A binder for the NTF2-related export protein of Parachela faced a mixed chemical surface. Nonpolar side chains on helices lay among glutamate, glutamine and histidine, beside a strand with backbone groups available for hydrogen bonding. The problem was to cover the nonpolar parts without cutting the polar ones off from water and leaving them unpaired. All structures and binding effects described here were computed, not measured.

The target sequence was: MADFRVQFEEIGGAFVQHFYNLFDNANAESRANNLIPLFLNEQCFQTYENSKASGVEAIRACLQKLSFQKIQRSITTVDCQPLSDGVLVGVMGMVKTDEDPVHSYSETFVLRATNNNFFITNHIFRMAIHNVG

The starting binder was this nanobody: QVQLVESGGGVVQAGGSLRLSCAASGSGFGIDFLAWYRQAPGNVRRLVAAINTFQPEPNYEDSVRGRFTISRDNAENTVSLQMNSLKPEDTAIYYCNVLFITRDTYQFGISWGQGTQVTVSS

Structure prediction before any mutation:
């Protein structure tokens, strides 16, 4: 059984690498199917840019809409904080999809444990694009 | 399923050395984090040393830095903890720990060994 007060850094860091390995190496068709097992059934919420989803079937639909073929990622920092029964994870980094420009991004996960497995209950992804002109 | 078997614990005099070993068995998983934790009587389990593929160097608790060395043998799927210059305060049950993902079902999970006692007598 996980002890989040002790293990939050290790759990959060390893989770981010697993998530991105699945996310970045999947094609558009397989990405949703590969990632859905990481989400907690009907107790999960996702904000992905302007798309909001509740529950795994809505999240699957949102993930299936991501159509890029190639993605390159550079993680700048992973911040983790313990929760009473989980881990809050914040990621800042840079991504490039297909031939698009490189963008900074912010990504947040809340993880909860069930029977020695960890599941996402909350997920937020945002391109960190500021209108500077 | 990832199963962990620890070995190498025992009783040793202060200043002595021990080498702990942990073998991970099972198939169909990837392991990106391997660690040793310890639990002294009446205390919570605490990280001692870890290998994290996302970090260039192993991580160590301050009190063991320079005395303990964690290493991984991917060919034998084992993680070891070389403990030198042992002190009475190192007395604890030592637990092997991994964080893993299953390749077929993509679940992200945790596994612990049963623990091995290390006792350092003065």
């Amino acid at each position: 059984m996980a002890d989040f007060r002790v293990q939050f850094e290790e759990i959060g860091g390893a989770f981010v690498q697993h998530f991105y390995n699945l996310f970045d190496n999947a094609n558009a068709e397989s990405r949703a199917n590969n990632l859905i097992p990481l989400f907690l059934n009907e107790q999960c919420f996702q904000t992905y840019e302007n798309s909001k989803a509740s529950g795994v079937e809505a999240i699957r639909a949102c993930l299936q809409k991501l159509s890029f073929q190639k993605i390159q990622r550079s993680i700048t920092t992973v911040d983790c904080q313990p929760l009473s029964d989980g881990v809050l994870v914040g990621v800042m980094g840079m991504v490039k999809t297909d031939e698009d420009p490189v963008h900074s991004y912010s990504e947040t996960f809340v993880l909860r444990a069930t029977n020695n497995n960890f599941f996402i209950t909350n997920h937020i992804f945002r391109m960190a694009i500021h209108n500077v002109g | 399923q990832v199963q962990l078997v620890e070995s190498g614990g025992g009783v040793v005099q202060a200043g002595g050395s021990l080498r702990l070993s942990c073998a991970a068995s099972g198939s169909g998983f990837g392991i990106d984090f391997l660690a040793w934790y310890r639990q002294a009587p009446g205390n919570v389990r605490r990280l001692v040393a870890a290998i994290n593929t996302f970090q260039p160097e192993p991580n160590y608790e301050d009190s063991v830095r320079g005395r303990f060395t964690i290493s991984r043998d991917n060919a034998e799927n084992t993680v070891s903890l070389q403990m030198n210059s042992l002190k009475p305060e190192d007395t604890a049950i030592y637990y092997c720990n991994v964080l893993f993902i299953t390749r077929d079902t993509y679940q992200f999970g945790i596994s612990w060994g049963q623990g091995t006692q290390v006792t350092v007598s003065s």

Residues are numbered sequentially along each chain, not by an antibody scheme. Each design was compared with the parent sequence, the best binder up to that point.

The first design carried Ile110Leu in the binder's CDR3 loop. Ile110 had rested against the target's Ala2, Asn116 and Phe118, its backbone hydrogen-bonded to that of Asn116. Predicted affinity was much lower. Leucine kept the backbone bond but traded packing against Asn116 for target Ile11. Isoleucine's β-branch may have better suited an extended backbone, though the contacts hardly explained so large a loss.

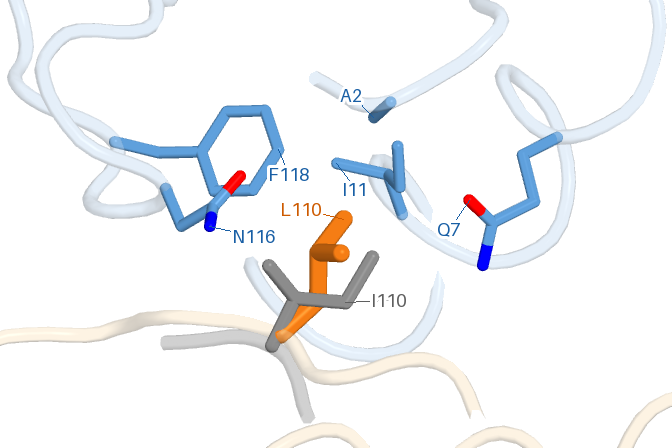
Ile110Leu is shown with the old side chain gray, the new one orange, and target Ala2, Ile11, Asn116 and Phe118 blue. These views use one predicted model apiece and draw its polar contacts as dashes; some don't hold up in repeat predictions, and the text doesn't count them.

Phe33Tyr/Phe54Thr/Asn97Thr altered CDR1, CDR2 and the framework, respectively. Phe33 had lain against target Glu10 and Phe54 against Gln17, while Asn97 had hydrogen-bonded to Gln7. This design had lower predicted affinity. Tyr33 still met Glu10, but both threonines only grazed their partners, suggesting that they lacked the necessary reach.

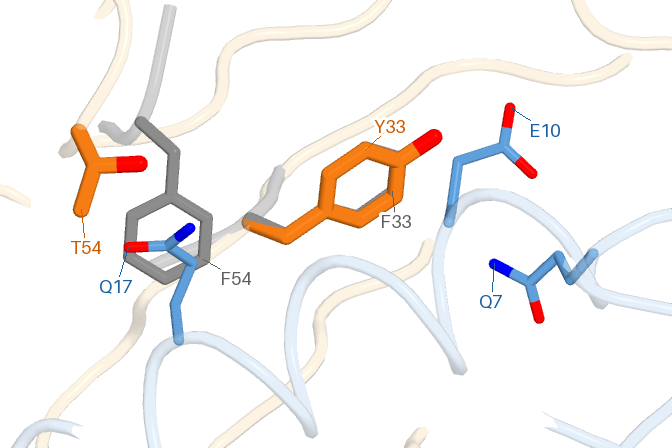
Phe54Thr and Phe33Tyr appear near target Glu10 and Gln17, with the old binder laid onto the new pose.

In Phe33Tyr/Tyr106Arg/Ile110Val, the Glu10 contact and the isoleucine beside the target strand changed along with CDR3's Tyr106, which had covered target Leu22, Asn34 and Pro37. The result was far lower predicted affinity. Arginine hydrogen-bonded to Asn34 but left Pro37, and valine exchanged packing on Ala2 and Asn116 for Ile11. Lost packing was a plausible cost, though no single change could be blamed.

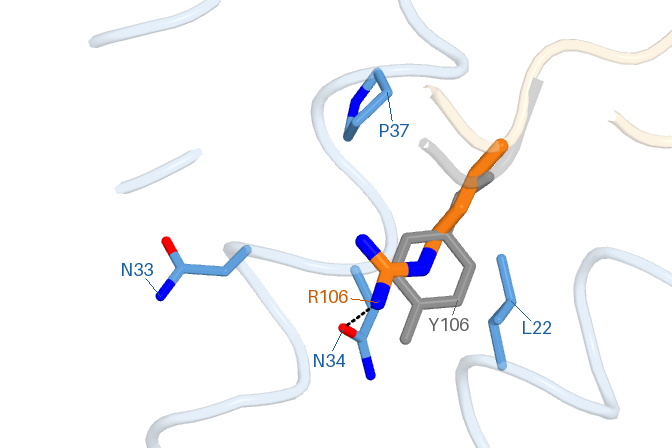
Tyr106Arg is drawn with target Leu22, Asn34 and Pro37.

Phe33His replaced only the CDR1 ring lying against target Glu10. Predicted affinity was higher, and this design became the parent sequence. Histidine preserved the packing and added a hydrogen bond to Glu10. A ring able to donate a hydrogen bond probably made a better neighbor for a carboxylate than a phenyl group did.

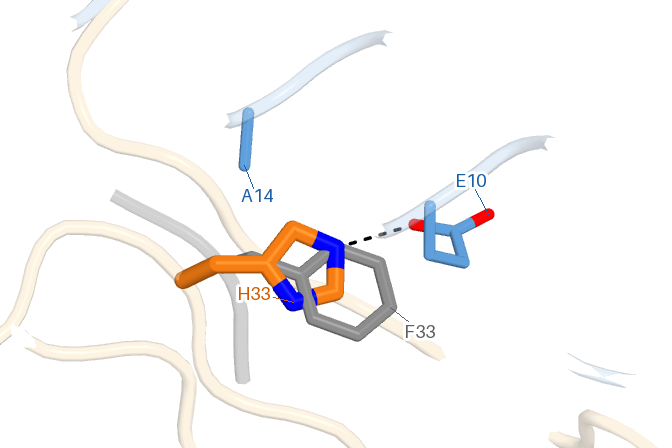
Phe33His is shown beside target Glu10 and Ala14.

Asn97Gln added a methylene to the framework amide that hydrogen-bonded to target Gln7. Predicted affinity came out much lower, and the binder could not be placed reliably. Since the functional group was unchanged, the position seemed sensitive to side-chain length.

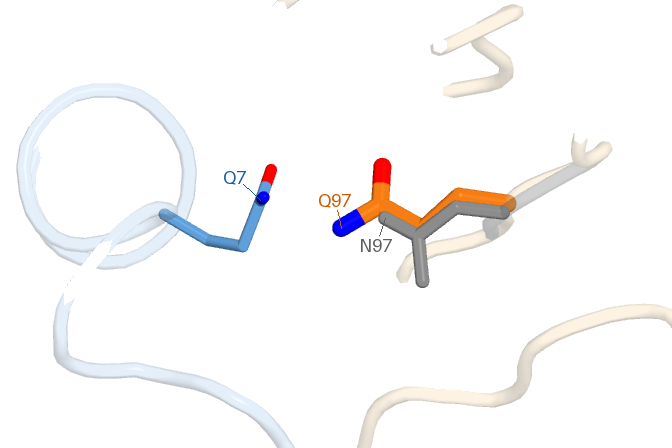
Asn97Gln is drawn with target Gln7.

Tyr106Ser/Phe108Ser/Gly109Lys rewrote part of CDR3. In the parent sequence, Tyr106 supplemented its packing with a backbone hydrogen bond to target His18. Phe108 sat among target Ala14, Phe15, His18 and Phe118, pairing backbones with Phe118, and Gly109 skimmed the strand. The design was far lower in predicted affinity and had no dependable binding geometry. Removing both aromatic rings probably sacrificed nonpolar burial, although the lysine could also have interfered.

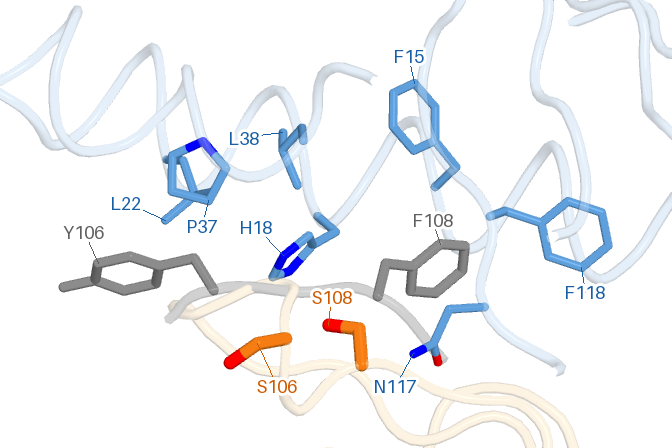
Phe108Ser and Tyr106Ser appear with target Phe15, His18, Leu22, Pro37 and Phe118.

Phe108Asn changed just the residue seated among target Ala14, Phe15, His18 and Phe118. Predicted affinity was much lower, with no trustworthy arrangement of the complex. This position alone could therefore undo the modelled interface, presumably because a small amide was costly to dehydrate and filled the nonpolar pocket poorly.

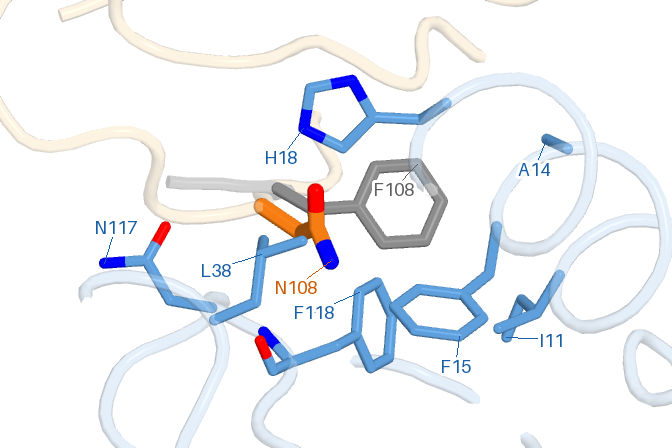
Phe108Asn, laid onto the parent pose, is shown among target Ala14, Phe15, His18 and Phe118.

Asn97Asp/Leu99Phe put a charge on the partner of target Gln7 and enlarged a CDR3 residue that touched target Ile11. Much lower predicted affinity followed. The binder shifted: Asp97 found no stable partner, Phe99 met Ala14, and the binder's His33 and Tyr37 lost Glu10 and Val6, respectively. Crowding by the ring, or an acid brought near Glu10, might have displaced it.

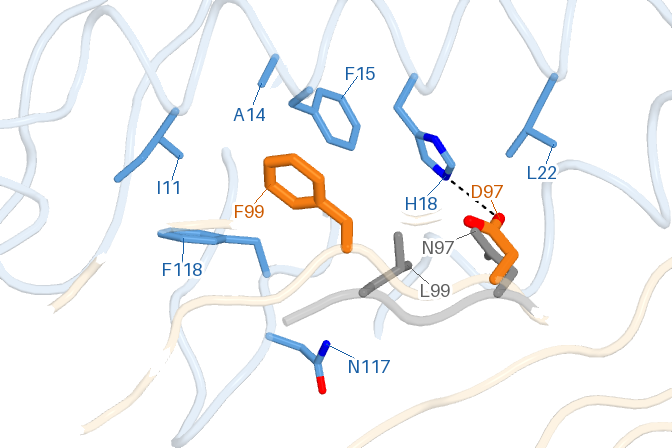
Leu99Phe and Asn97Asp appear with target Ile11, Ala14 and Phe118, with the old binder laid onto the new pose.

His33Asn/Tyr106Asp/Phe108Thr replaced the rings that met target Glu10, the Leu22 patch and the Phe15 pocket. Predicted affinity was far lower, and the binder's placement became uncertain. The earlier Phe108Asn result made the loss of Phe108 a likely contributor, without clearing the other changes.

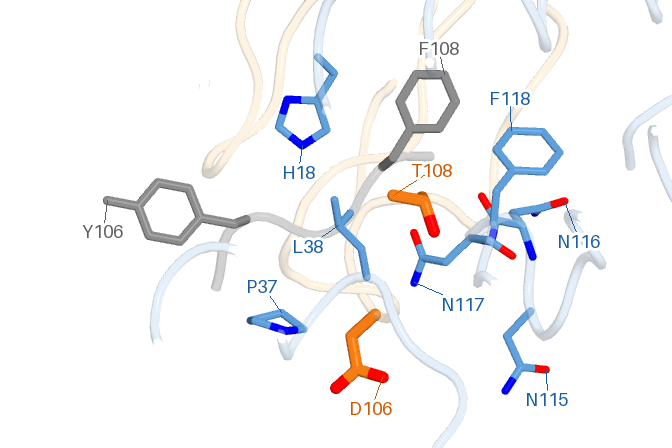
Phe108Thr and Tyr106Asp, laid onto the parent pose, are drawn with target His18, Pro37 and Phe118.

Thr105Trp/Phe108Met/Gly109Thr changed the pocket residue and two CDR3 neighbors, which had only brushed target Pro37 and the strand. This combination gave lower predicted affinity. Methionine stayed in the pocket, gaining Ile11 and losing His18, while Thr109 hydrogen-bonded to target Asn117. Trp105 made little contact despite its size, and the binder's Tyr106 lost Asn34. A flexible nonpolar chain apparently could occupy the pocket, but its share of the loss remained unknown.

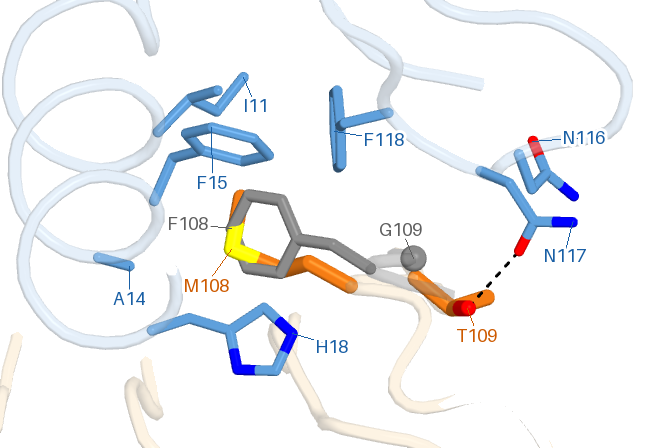
Phe108Met and Gly109Thr are shown with target Ile11, Phe15, Asn117 and Phe118.

Ile101Val/Tyr106His trimmed two CDR3 residues, the first lying against target His18 and the second across Leu22, Asn34 and Pro37. With higher predicted affinity, this design became the parent sequence. Val101 still reached His18, and His106 gave up Pro37 but hydrogen-bonded to Asn34. Elsewhere, the binder's Phe54 gained target Gly13 and Leu99 gained Glu10, while His33 lost its hydrogen bond and Phe108 its His18 contact. A compact polar partner for Asn34 may have helped, but the two changes were not separated.

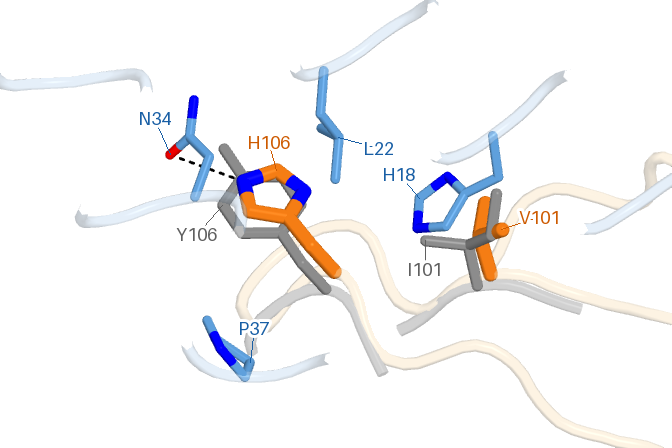
Tyr106His and Ile101Val appear beside target His18, Leu22, Asn34 and Pro37.

In Leu99Ile/Phe108Leu, the original leucine had touched target Glu10 and Ile11, and the phenylalanine Ala14, Phe15 and Phe118. Predicted affinity was lower. Both replacements kept the same partners, so the contacts offered no explanation, although a looser fit was possible.

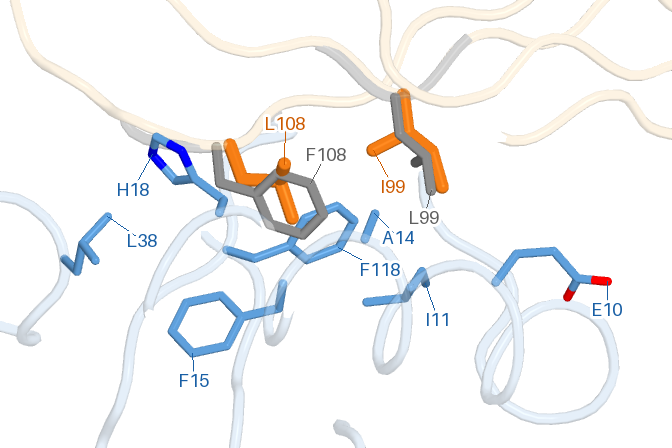
Phe108Leu and Leu99Ile are drawn with target Glu10, Ile11, Ala14, Phe15 and Phe118.

Phe108Gln/Ile110Val altered both residues that paired backbones with the target, at Phe118 and Asn116. Predicted affinity was much lower, and no reliable complex emerged. As with asparagine, a polar amide probably suited the pocket poorly, and valine may have added to the cost.

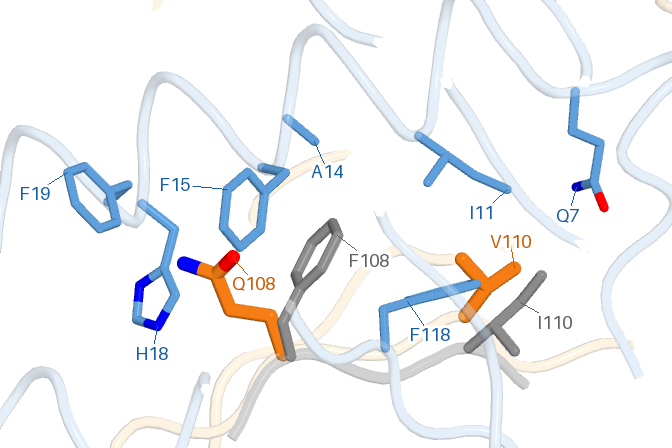
Phe108Gln and Ile110Val, laid onto the parent pose, appear among target Ile11, Ala14, Phe15 and Phe118.

His106Asn replaced the ring that touched target Leu22 and hydrogen-bonded to Asn34. Predicted affinity was essentially unchanged, and the parent sequence was retained. Asparagine kept the Leu22 contact and the backbone bond to His18, and now bonded to the backbone of Asn34. Either compact polar side chain seemed adequate here.

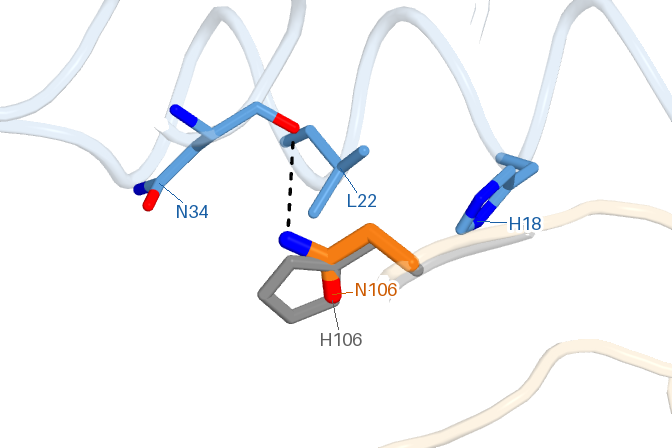
His106Asn is shown with target His18, Leu22 and Asn34.

His33Val/His106Asn/Gln107Lys combined that change with two others. His33 had rested on target Glu10, and CDR3's Gln107 had lightly touched target His18, Leu38, Asn117 and Phe119. Predicted affinity was higher, and all three changes were carried forward. Val33 stayed against Glu10, Asn106 behaved as before, and Lys107 remained peripheral. The binder's Asn52 in CDR2 gained a hydrogen bond to Glu10, and Leu99 reached target Phe118. Because His106Asn alone had been neutral, the gain probably involved the other changes. Valine may have made room for Asn52, or lysine may have contributed through its charge.

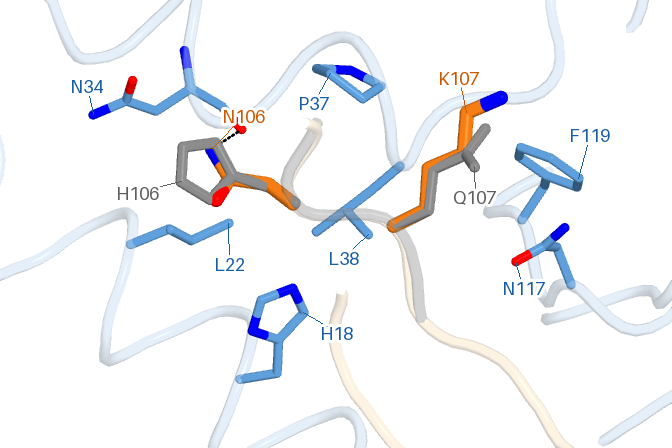
His106Asn and Gln107Lys appear with target His18, Leu22, Asn34, Leu38 and Asn117.

Leu99Tyr placed a phenol where leucine had met target Glu10, Ile11 and Phe118. Predicted affinity was far lower, and the binding geometry could not be established. Together with the design containing Leu99Phe, this suggested too little room for an aromatic ring.

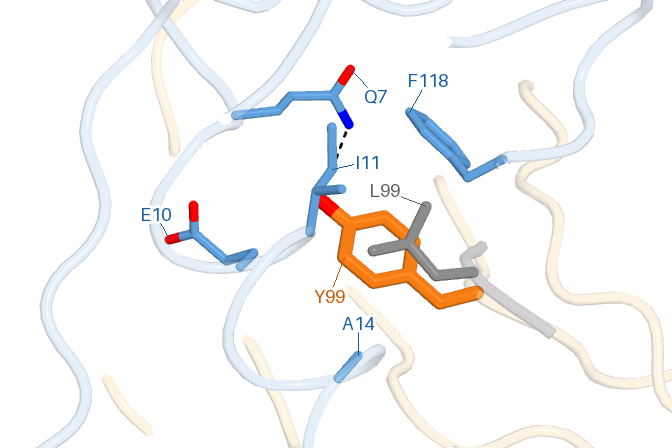
Leu99Tyr is drawn among target Glu10, Ile11, Ala14 and Phe118.

The best design overall differed from the start by Phe33Val/Ile101Val/Tyr106Asn/Gln107Lys. Its predicted affinity was much higher than that of the starting nanobody, and its interface was modelled with confidence.

Its sequence was: QVQLVESGGGVVQAGGSLRLSCAASGSGFGIDVLAWYRQAPGNVRRLVAAINTFQPEPNYEDSVRGRFTISRDNAENTVSLQMNSLKPEDTAIYYCNVLFVTRDTNKFGISWGQGTQVTVSS

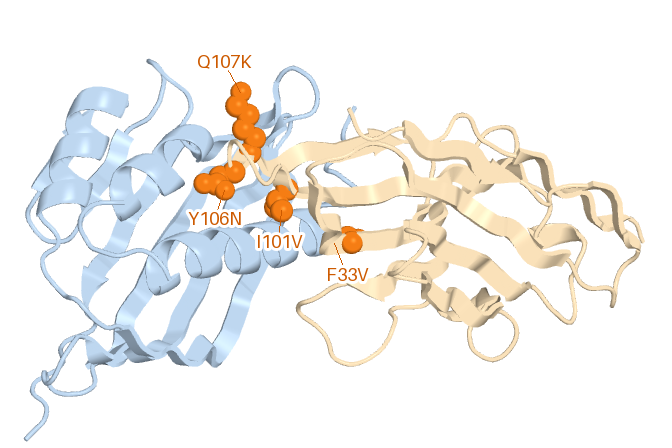
The final complex is shown with the target pale blue, the binder pale orange and the changed side chains as orange spheres.

The predictions favored a nonpolar CDR3 core of particular shape. Phe108 filled the pocket formed by target Ile11, Ala14, Phe15 and Phe118, Leu99 lay against Ile11, and the backbones of Phe108 and Ile110 paired with target Phe118 and Asn116. In the framework, Asn97 bonded to target Gln7, flanked by Tyr37 and Trp112. Those two aromatics were never varied, nor was Asn52, which accompanied Phe54 along the Glu10 helix.

Around this core, the predictions favored compact side chains: histidine or valine at binder position 33 beside Glu10, histidine or asparagine at 106 to bond with Asn34, and valine at 101 against His18. Both valines, like Lys107, were supported only in combination with other changes. The predictions argued against polar residues at 108, aromatic rings at 99 and a longer amide at 97, and even against exchanging isoleucine for leucine at 110.